# Mutating a nanobody against gluconokinase

The target was gluconokinase from Paracoccaceae.

Target sequence: MQNVTNPSNLCVLVMGPSGVGKSTFAQALANALNANFIEGDDYHPPENRAAMSAGQPLTDEMRMPWLNTLANAVKTSGIGRDTVFTCSALKLRYRDLLRIGIGDLQLLCLSAPRDLIRARMNARQHFMPAELLDSQIEALEIPTSEENPIMLDMSQDLDANIRIAISELTRRQD

Starting nanobody, numbered sequentially along the chain: DVQLQASGGGSVQAGGSLRLSCVASQNIEDLLVLGWYRQVPGSQRERVALIVDEAILYAGSVEGRFTISRDNAKNSIYLQMNNLKPEDSAVYYCRAVTFSGYWGQGTQVTVSS

Predicted complex (target, then binder):
């Protein structure tokens, strides 16, 4: 029997503000699952990158082409393999757009104390200046239970968070 | 580096059973992830089953038919495959993860109708 109507592969969105550790965590999770890894920020058009580097928040109109392109890439990547992808996805409507384009998602919401995020952004030469962190935290619509998120505290050890993520993913498949 | 030796593949009729084994070169209790993957020509390796601590994650296509287990004393992981179907035919690879992912050499499973 072919499993056409039941997705056989996980699709995991790792969300949170810039600098929270999305890329580091998502790469480690993808390695643990042997999943494809997609860095959502790689799919911004050049005008979005320029605005973010200049410290300008993106408008919803600027995000739409980016989110659509990212969703298509993730959907294509999921044929025949698990996928873990990153996207700040700060607002519910962005997460809904991704769900429409991709289908079912497992949502991992990363958080950390503000000072830890700021330190990580400064140390990594993030293309978005750390000065925008406060605006991202303010814009963040924290997922409620209706979105069934897995909440991860990035002040915890990387391996510990990987164990929590996989344990929660297992529980949800039962 | 973790070295993995997979075995137990073979040919079987649909509805039959096979048990795959994989022996690790080091203590499997120290490893983050243990698992089985499978690959058909022209496709990527797909997850069949993983163990992390006590949590076990199966692919939907094998749930209820396959069972992953481990024997820490023998540094081994196993995949019991029951009610095999032709679409289960593949090369099966065991995998272990620390900071890096390590693969066994693979063992062929062929299920005829």
């Amino acid at each position: 029997m072919q499993n056409v109507t039941n997705p056989s592969n996980l699709c995991v969105l790792v969300m949170g503000p810039s600098g929270v550790g999305k890329s580091t965590f998502a790469q480690a999770l993808a390695n643990a699952l042997n999943a494809n890894f997609i860095e959502g920020d790689d799919y911004h058009p050049p005008e979005n990158r320029a605005a973010m580097s200049a410290g300008q928040p993106l408008t919803d109109e600027m995000r739409m082409p980016w989110l659509n392109t990212l969703a298509n890439a993730v959907k294509t990547s999921g044929i025949g393999r698990d996928t873990v992808f990153t996207c700040s996805a700060l607002k519910l409507r962005y997460r809904d757009l991704l769900r429409i384009g991709i289908g079912d998602l497992q949502l991992l919401c990363l958080s950390a104390p503000r000072d830890l995020i700021r330190a990580r952004m400064n140390a990594r030469q993030h293309f978005m200046p750390a000065e925008l962190l406060d605006s991202q935290i303010e814009a963040l619509e924290i997922p409620t239970s209706e979105e069934n998120p897995i909440m991860l505290d990035m002040s915890q050890d990387l391996d510990a968070n990987i164990r929590i993520a996989i344990s929660e993913l297992t529980r949800r498949q039962d | 580096d973790v070295q993995l030796q997979a075995s137990g593949g073979g040919s079987v009729q649909a509805g039959g059973s096979l048990r795959l084994s994989c022996v690790a070169s080091q203590n499997i209790e120290d490893l983050l992830v243990l698992g089985w993957y499978r690959q058909v020509p022209g496709s990527q390796r797909e997850r069949v089953a993983l163990i992390v601590d006590e949590a076990i994650l199966y692919a939907g296509s094998v749930e209820g038919r396959f069972t992953i287990s481990r024997d820490n004393a023998k540094n081994s992981i196993y995949l019991q495959m029951n009610n095999l179907k032709p679409e289960d035919s593949a090369v099966y690879y065991c995998r272990a993860v620390t900071f890096s992912g390590y693969w066994g050499q693979g063992t062929q499973v062929t299920v005829s109708s």

All structures and binding outcomes described here came from computation, not from experiments.

## 1. R95Q

Arg95, in the nanobody's CDR3 loop, hydrogen-bonded to target Asn31 and to the backbones of Asn31 and Ala32, and rested against Asn34. With glutamine in its place, predicted binding was sharply reduced.

The variant could not be placed reliably on the target. Glutamine can donate hydrogen bonds, but it probably lacked the reach and geometry of arginine. The starting design remained the baseline.

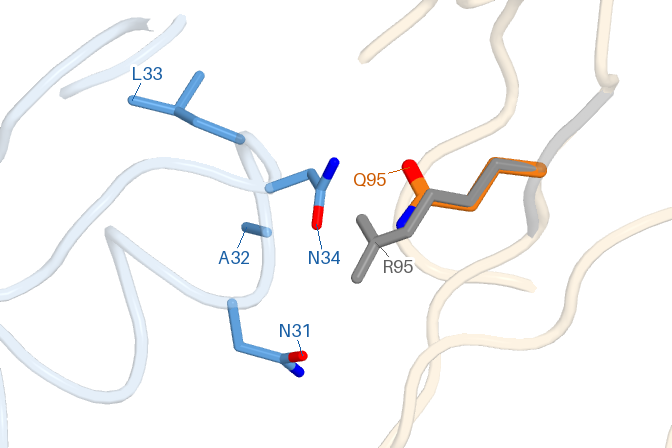
R95Q overlaid on the baseline pose, with the old side chain gray, the new one orange and target Asn31, Ala32, Leu33 and Asn34 blue. Only one of the repeated predictions is pictured each time, with dashes for its possible hydrogen bonds; the discussion ignores those that don't recur across predictions.

## 2. L57V

In CDR2, Leu57 lay against target Gln173. Shortening it to valine greatly reduced predicted binding.

No dependable model of the complex emerged. Valine is still hydrophobic, but it branches closer to the backbone and may have fallen short of Gln173. Leu57 stayed.

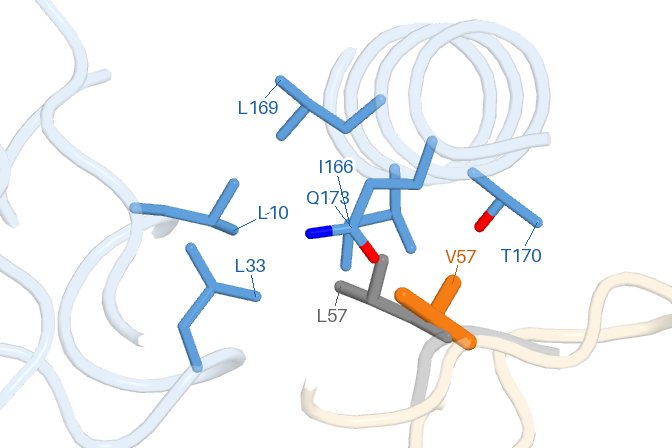
L57V superimposed on the baseline pose, near target Ile166, Leu169, Thr170 and Gln173.

## 3. Y58F

Tyr58 of CDR2 only grazed target Gln173, and this mutation removed its hydroxyl. Predicted binding improved, and Y58F joined the baseline.

Phe58 hydrogen-bonded to Gln173 through its backbone. Since the ring did not supply that bond, the benefit was probably indirect, with the main chain settling into a better position once the hydroxyl was gone.

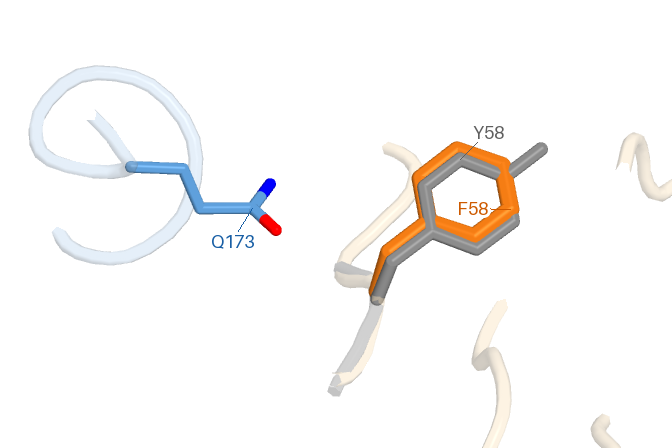
Y58F beside target Gln173.

## 4. V33F

Phenylalanine replaced Val33, a CDR1 residue that sat against target Ala32. The result was a large reduction in predicted binding.

The model gave no trustworthy binding arrangement. An aromatic ring needs much more room than valine, and the target helix carrying Ala32 may have left too little. The mutation was dropped.

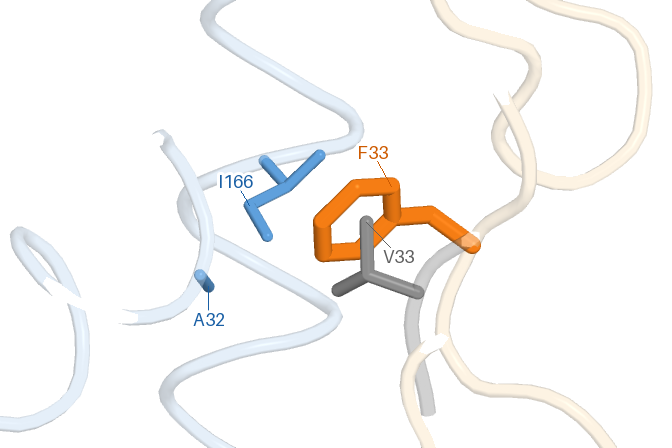
V33F with target Ala32 and Ile166.

## 5. D53W

Asp53 in CDR2 lay against target Arg163 and formed a salt bridge with it. Predicted binding was strongly reduced when it became tryptophan.

The variant's position on the target was uncertain. Tryptophan can stack on arginine, but any such gain apparently could not offset the lost charge or the added bulk. Asp53 was retained.

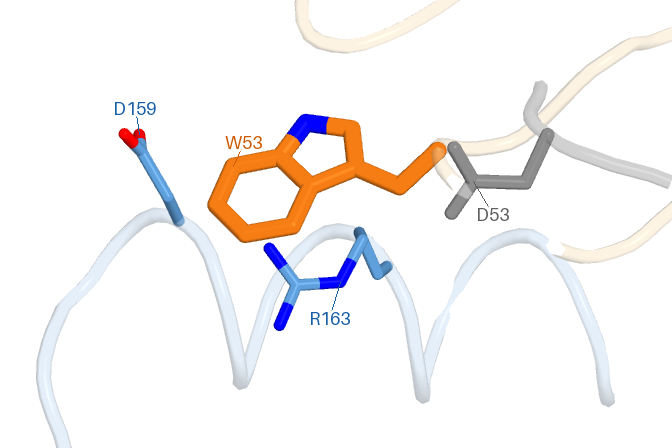
D53W with target Asp159 and Arg163.

## 6. L32I

CDR1 residue Leu32, which contacted target Ile162 and Arg163, was exchanged for its isomer isoleucine. This reduced predicted binding severely.

No reliable complex was obtained. Because size and hydrophobicity hardly changed, shape was the likely cause: moving the branch point may have spoiled the fit against the helix or disturbed the loop. The baseline kept leucine.

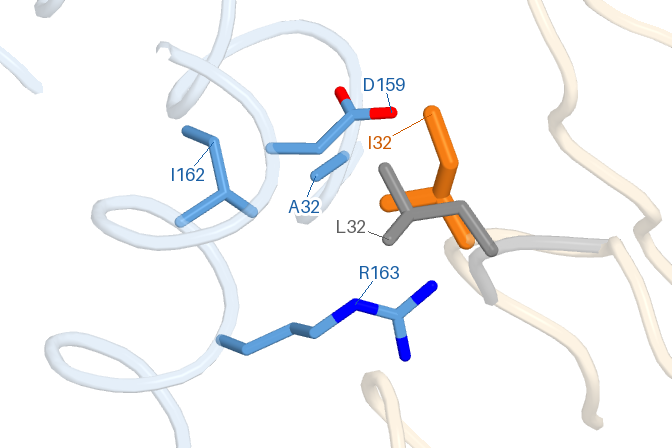
L32I overlaid on the baseline pose, with target Ala32, Asp159, Ile162 and Arg163.

## 7. L57Y

This trial put tyrosine in place of Leu57, the CDR2 neighbor of target Gln173. Predicted binding was heavily reduced, so leucine remained.

The new contacts could not be established, though the ring may have crowded the target helix. Together with L57V, the result suggested a space suited to leucine's particular length and shape.

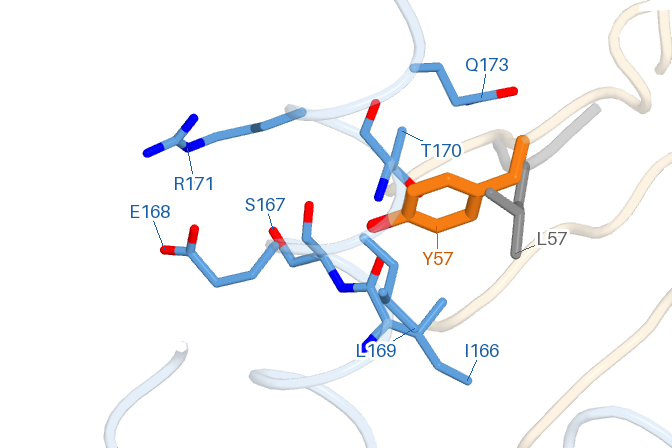
L57Y placed on the baseline pose, alongside target residues including Ile166, Leu169, Thr170 and Gln173.

## 8. A55R

Ala55 in CDR2 nestled against target Ser167 and Thr170. Substituting arginine brought a steep reduction in predicted binding.

The nanobody had no well-defined placement. A long, charged side chain probably could not fit where a methyl group had met the helix, and nearby target Arg171 may have repelled it. The baseline stood.

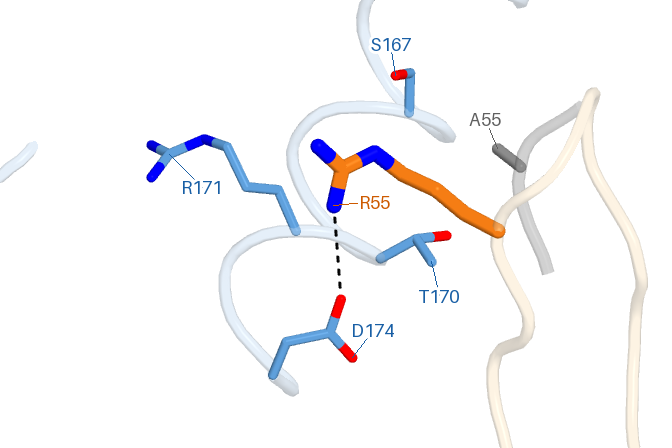
A55R with target Ser167, Thr170, Arg171 and Asp174.

## 9. G101L

Gly101 of CDR3, in marginal contact with target Asn31, became leucine. Predicted binding was reduced by a wide margin, and glycine was kept.

There was no credible bound model, and the faint original contact did not explain the result. The loop may have needed a backbone conformation peculiar to glycine, or lacked room for a side chain.

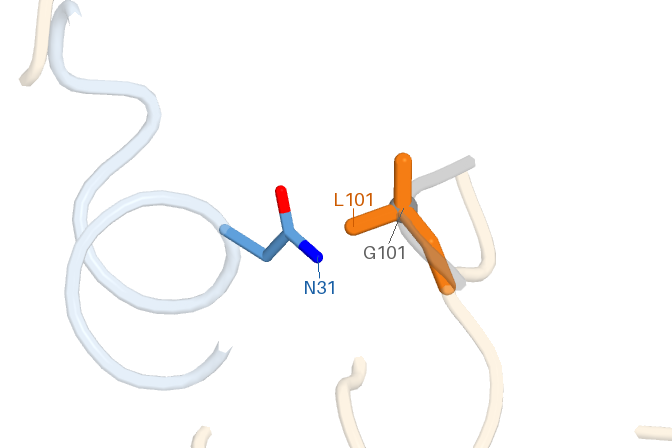
G101L near target Asn31.

## 10. D53N

Asparagine replaced Asp53, the CDR2 salt-bridge partner of target Arg163. A large reduction in predicted binding followed, and the mutation was discarded.

Although the complex could not be modelled with confidence, the comparison was more telling than D53W. Asparagine is almost the same size as aspartate but neutral, which pointed to the negative charge as important.

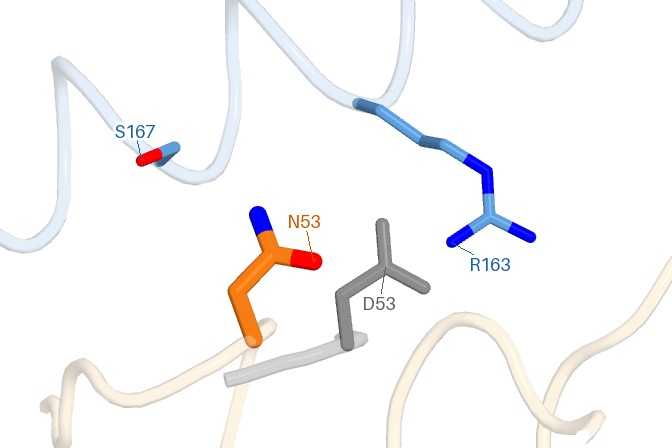
D53N with target Arg163 and Ser167.

## 11. R95L

In the current baseline, CDR3's Arg95 hydrogen-bonded to the side chain and backbone of target Asn31 and leaned on Asn34. Changing it to leucine drastically reduced predicted binding.

The binding mode was left unresolved. Leucine's side chain cannot form hydrogen bonds, so hydrophobic contact alone seemed a poor match for this polar patch. Arg95 stayed.

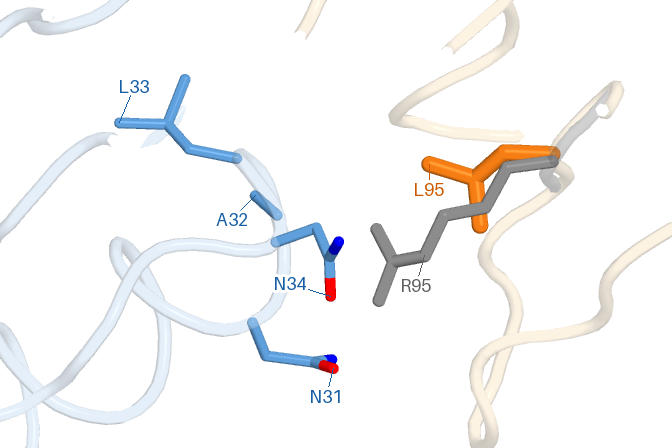
R95L superimposed on the baseline pose, with target Asn31 through Asn34.

## 12. V33T

Val33, the CDR1 contact for target Ala32, became threonine, which swaps one methyl for a hydroxyl. Predicted binding was reduced, though less than with phenylalanine.

Thr33 only brushed target Ala32 and Ile166, and nanobody Leu50 lost its contact with target Leu33. A polar group probably loosened this hydrophobic patch despite the similar shape. Valine was retained.

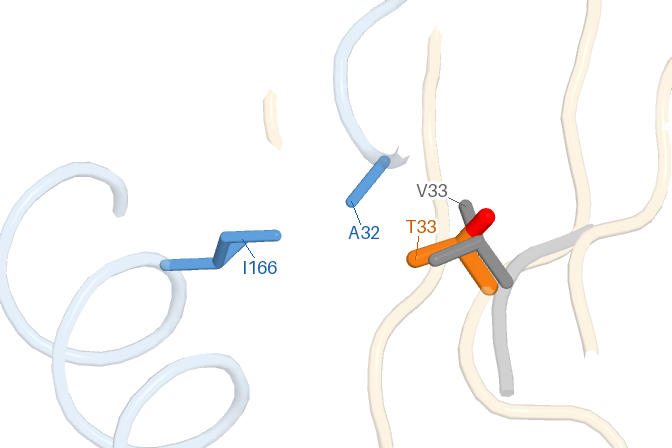
V33T beside target Ala32 and Ile166.

## 13. A55Y

Tyrosine was tried at Ala55, where CDR2 met target Ser167 and Thr170. It left predicted binding much reduced and was not carried forward.

No convincing bound arrangement was found. Tyrosine is neutral, yet it fared like arginine, making bulk the simplest explanation for both.

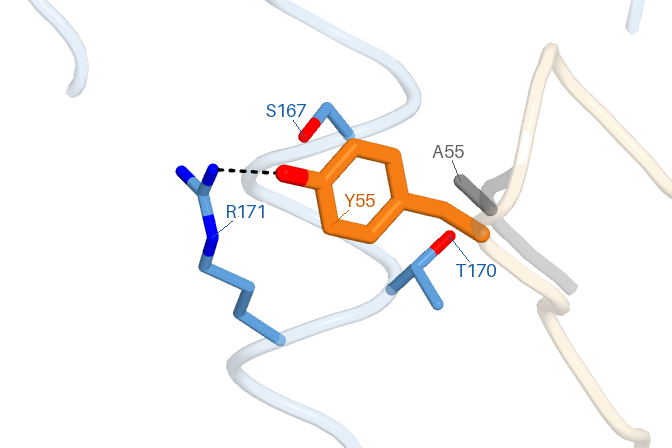
A55Y with target Ser167, Thr170 and Arg171.

## 14. D53Q

Asp53 of CDR2, paired with target Arg163, was changed to glutamine. Predicted binding was sharply reduced, and aspartate remained.

The model was too uncertain to assign contacts. A longer amide did not rescue what asparagine had lost, and all three replacements lacked a negative charge, strengthening the case for the salt bridge.

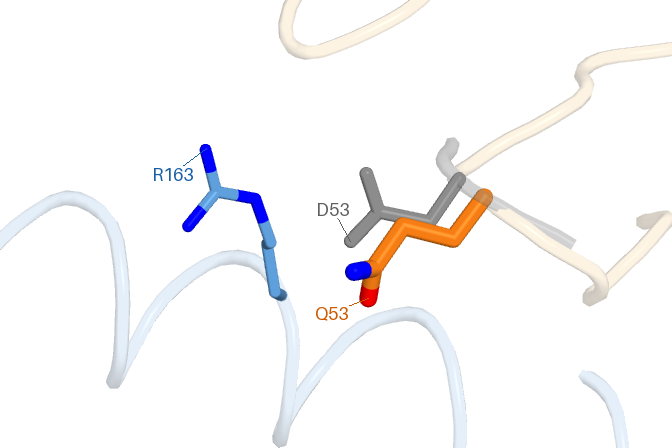
D53Q next to target Arg163.

## 15. A55S

This mutation added a hydroxyl to Ala55, the CDR2 residue resting on target Ser167 and Thr170. It improved predicted binding and was carried forward with Y58F.

Ser55 kept the Thr170 contact, lost the one with Ser167 and showed no new hydrogen bond, so the contacts did not explain the gain. Unlike arginine or tyrosine, serine was presumably small enough to fit, and it may have suited the polar surroundings.

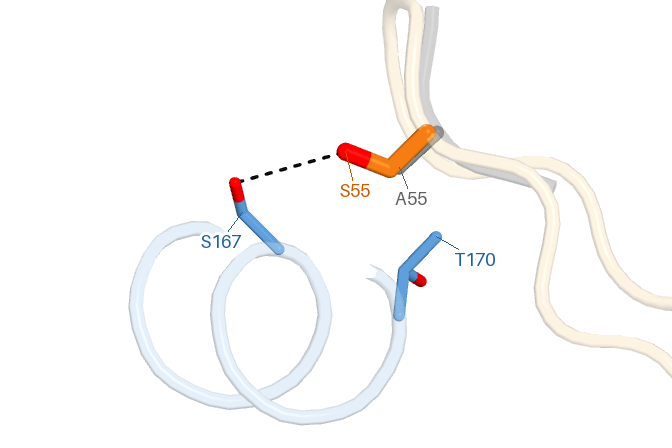
A55S with target Ser167 and Thr170.

## 16. F99S

Phe99 in CDR3 hydrogen-bonded through its backbone to target Asn31. With serine there, predicted binding was improved, and F99S entered the baseline.

Ser99 lost that bond and made only glancing contact with Asn31, while nanobody Leu32 gained a contact with target Asp159. Removing the ring may have let the loops settle differently, with a benefit at CDR1 that outweighed the local loss.

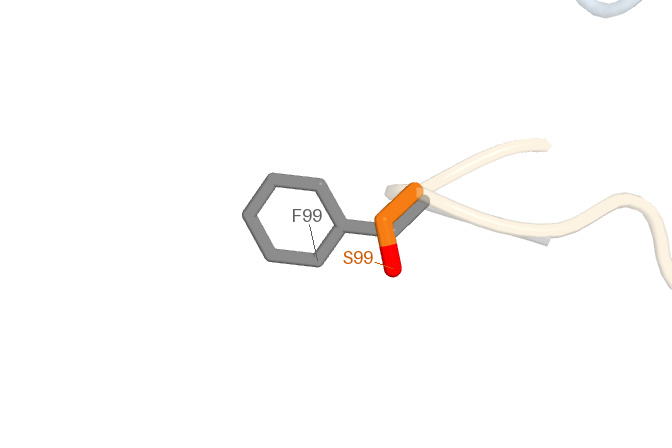
F99S, with no target residue near enough to be drawn.

## 17. I56Y

Ile56 in CDR2, which lightly touched target Thr170 and Gln173, was replaced by tyrosine. Predicted binding was reduced, so isoleucine stayed.

Tyr56 touched the same residues just as lightly. Elsewhere, nanobody Arg95 regained its hydrogen bond to the backbone of target Ala32, but nanobody Leu50 lost contact with target Leu33. The same loss had accompanied V33T, suggesting that this hydrophobic contact mattered more than the extra bond.

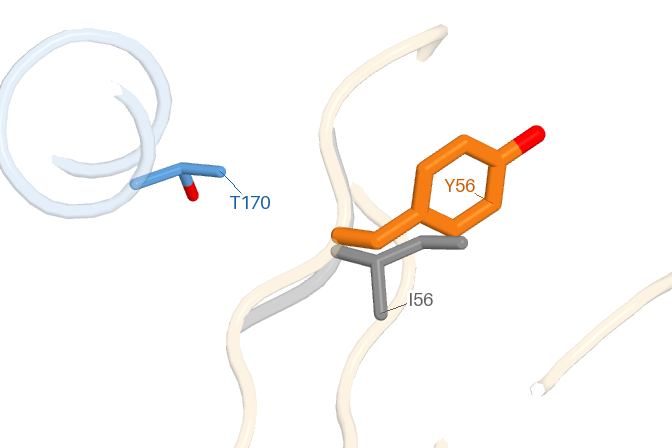
I56Y near target Thr170.

## The final design and what the target wants

The best design combined Y58F/A55S/F99S, and its predicted binding was greatly improved over the start.

Final sequence: DVQLQASGGGSVQAGGSLRLSCVASQNIEDLLVLGWYRQVPGSQRERVALIVDESILFAGSVEGRFTISRDNAKNSIYLQMNNLKPEDSAVYYCRAVTSSGYWGQGTQVTVSS

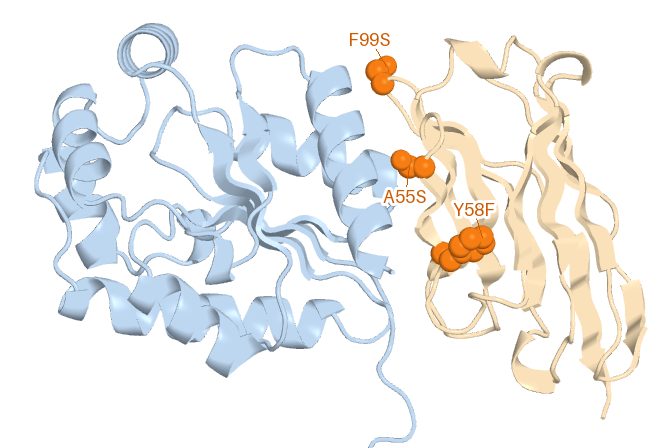
The final complex, with the target pale blue, the nanobody pale orange and the side chains of Y58F/A55S/F99S as orange spheres.

The confidently modelled final complex had two main contact areas. Along the target helix from Asp159 to Gln173, the predictions favored a negative charge at nanobody position 53, opposite target Arg163, and leucine at positions 32 and 57. They also favored a small residue at 55, preferably serine, with isoleucine over tyrosine at 56 and phenylalanine over tyrosine at 58.

At target Asn31 through Asn34, they favored nanobody Arg95 as a long hydrogen-bond donor and Val33 as a compact hydrophobic contact, with Leu50 kept against target Leu33. Nearby in CDR3, the small residues Ser99 and Gly101 were preferred.

The framework also took part: Tyr37 and Trp103 met target Asn34, Gln44 hydrogen-bonded to target Arg81, and Arg47 formed a salt bridge with target Asp82. Nanobody Glu63 remained near the like-charged target Asp174. None of these positions was mutated, so their importance went untested.

Overall, the predictions argued against bulk at nanobody positions 33, 55 and 101, polarity at 33, and neutral replacements for Asp53 or Arg95. Even conservative swaps at Leu32 and Leu57 were costly. They favored preserving those contacts while making small adjustments or trimming side chains around them.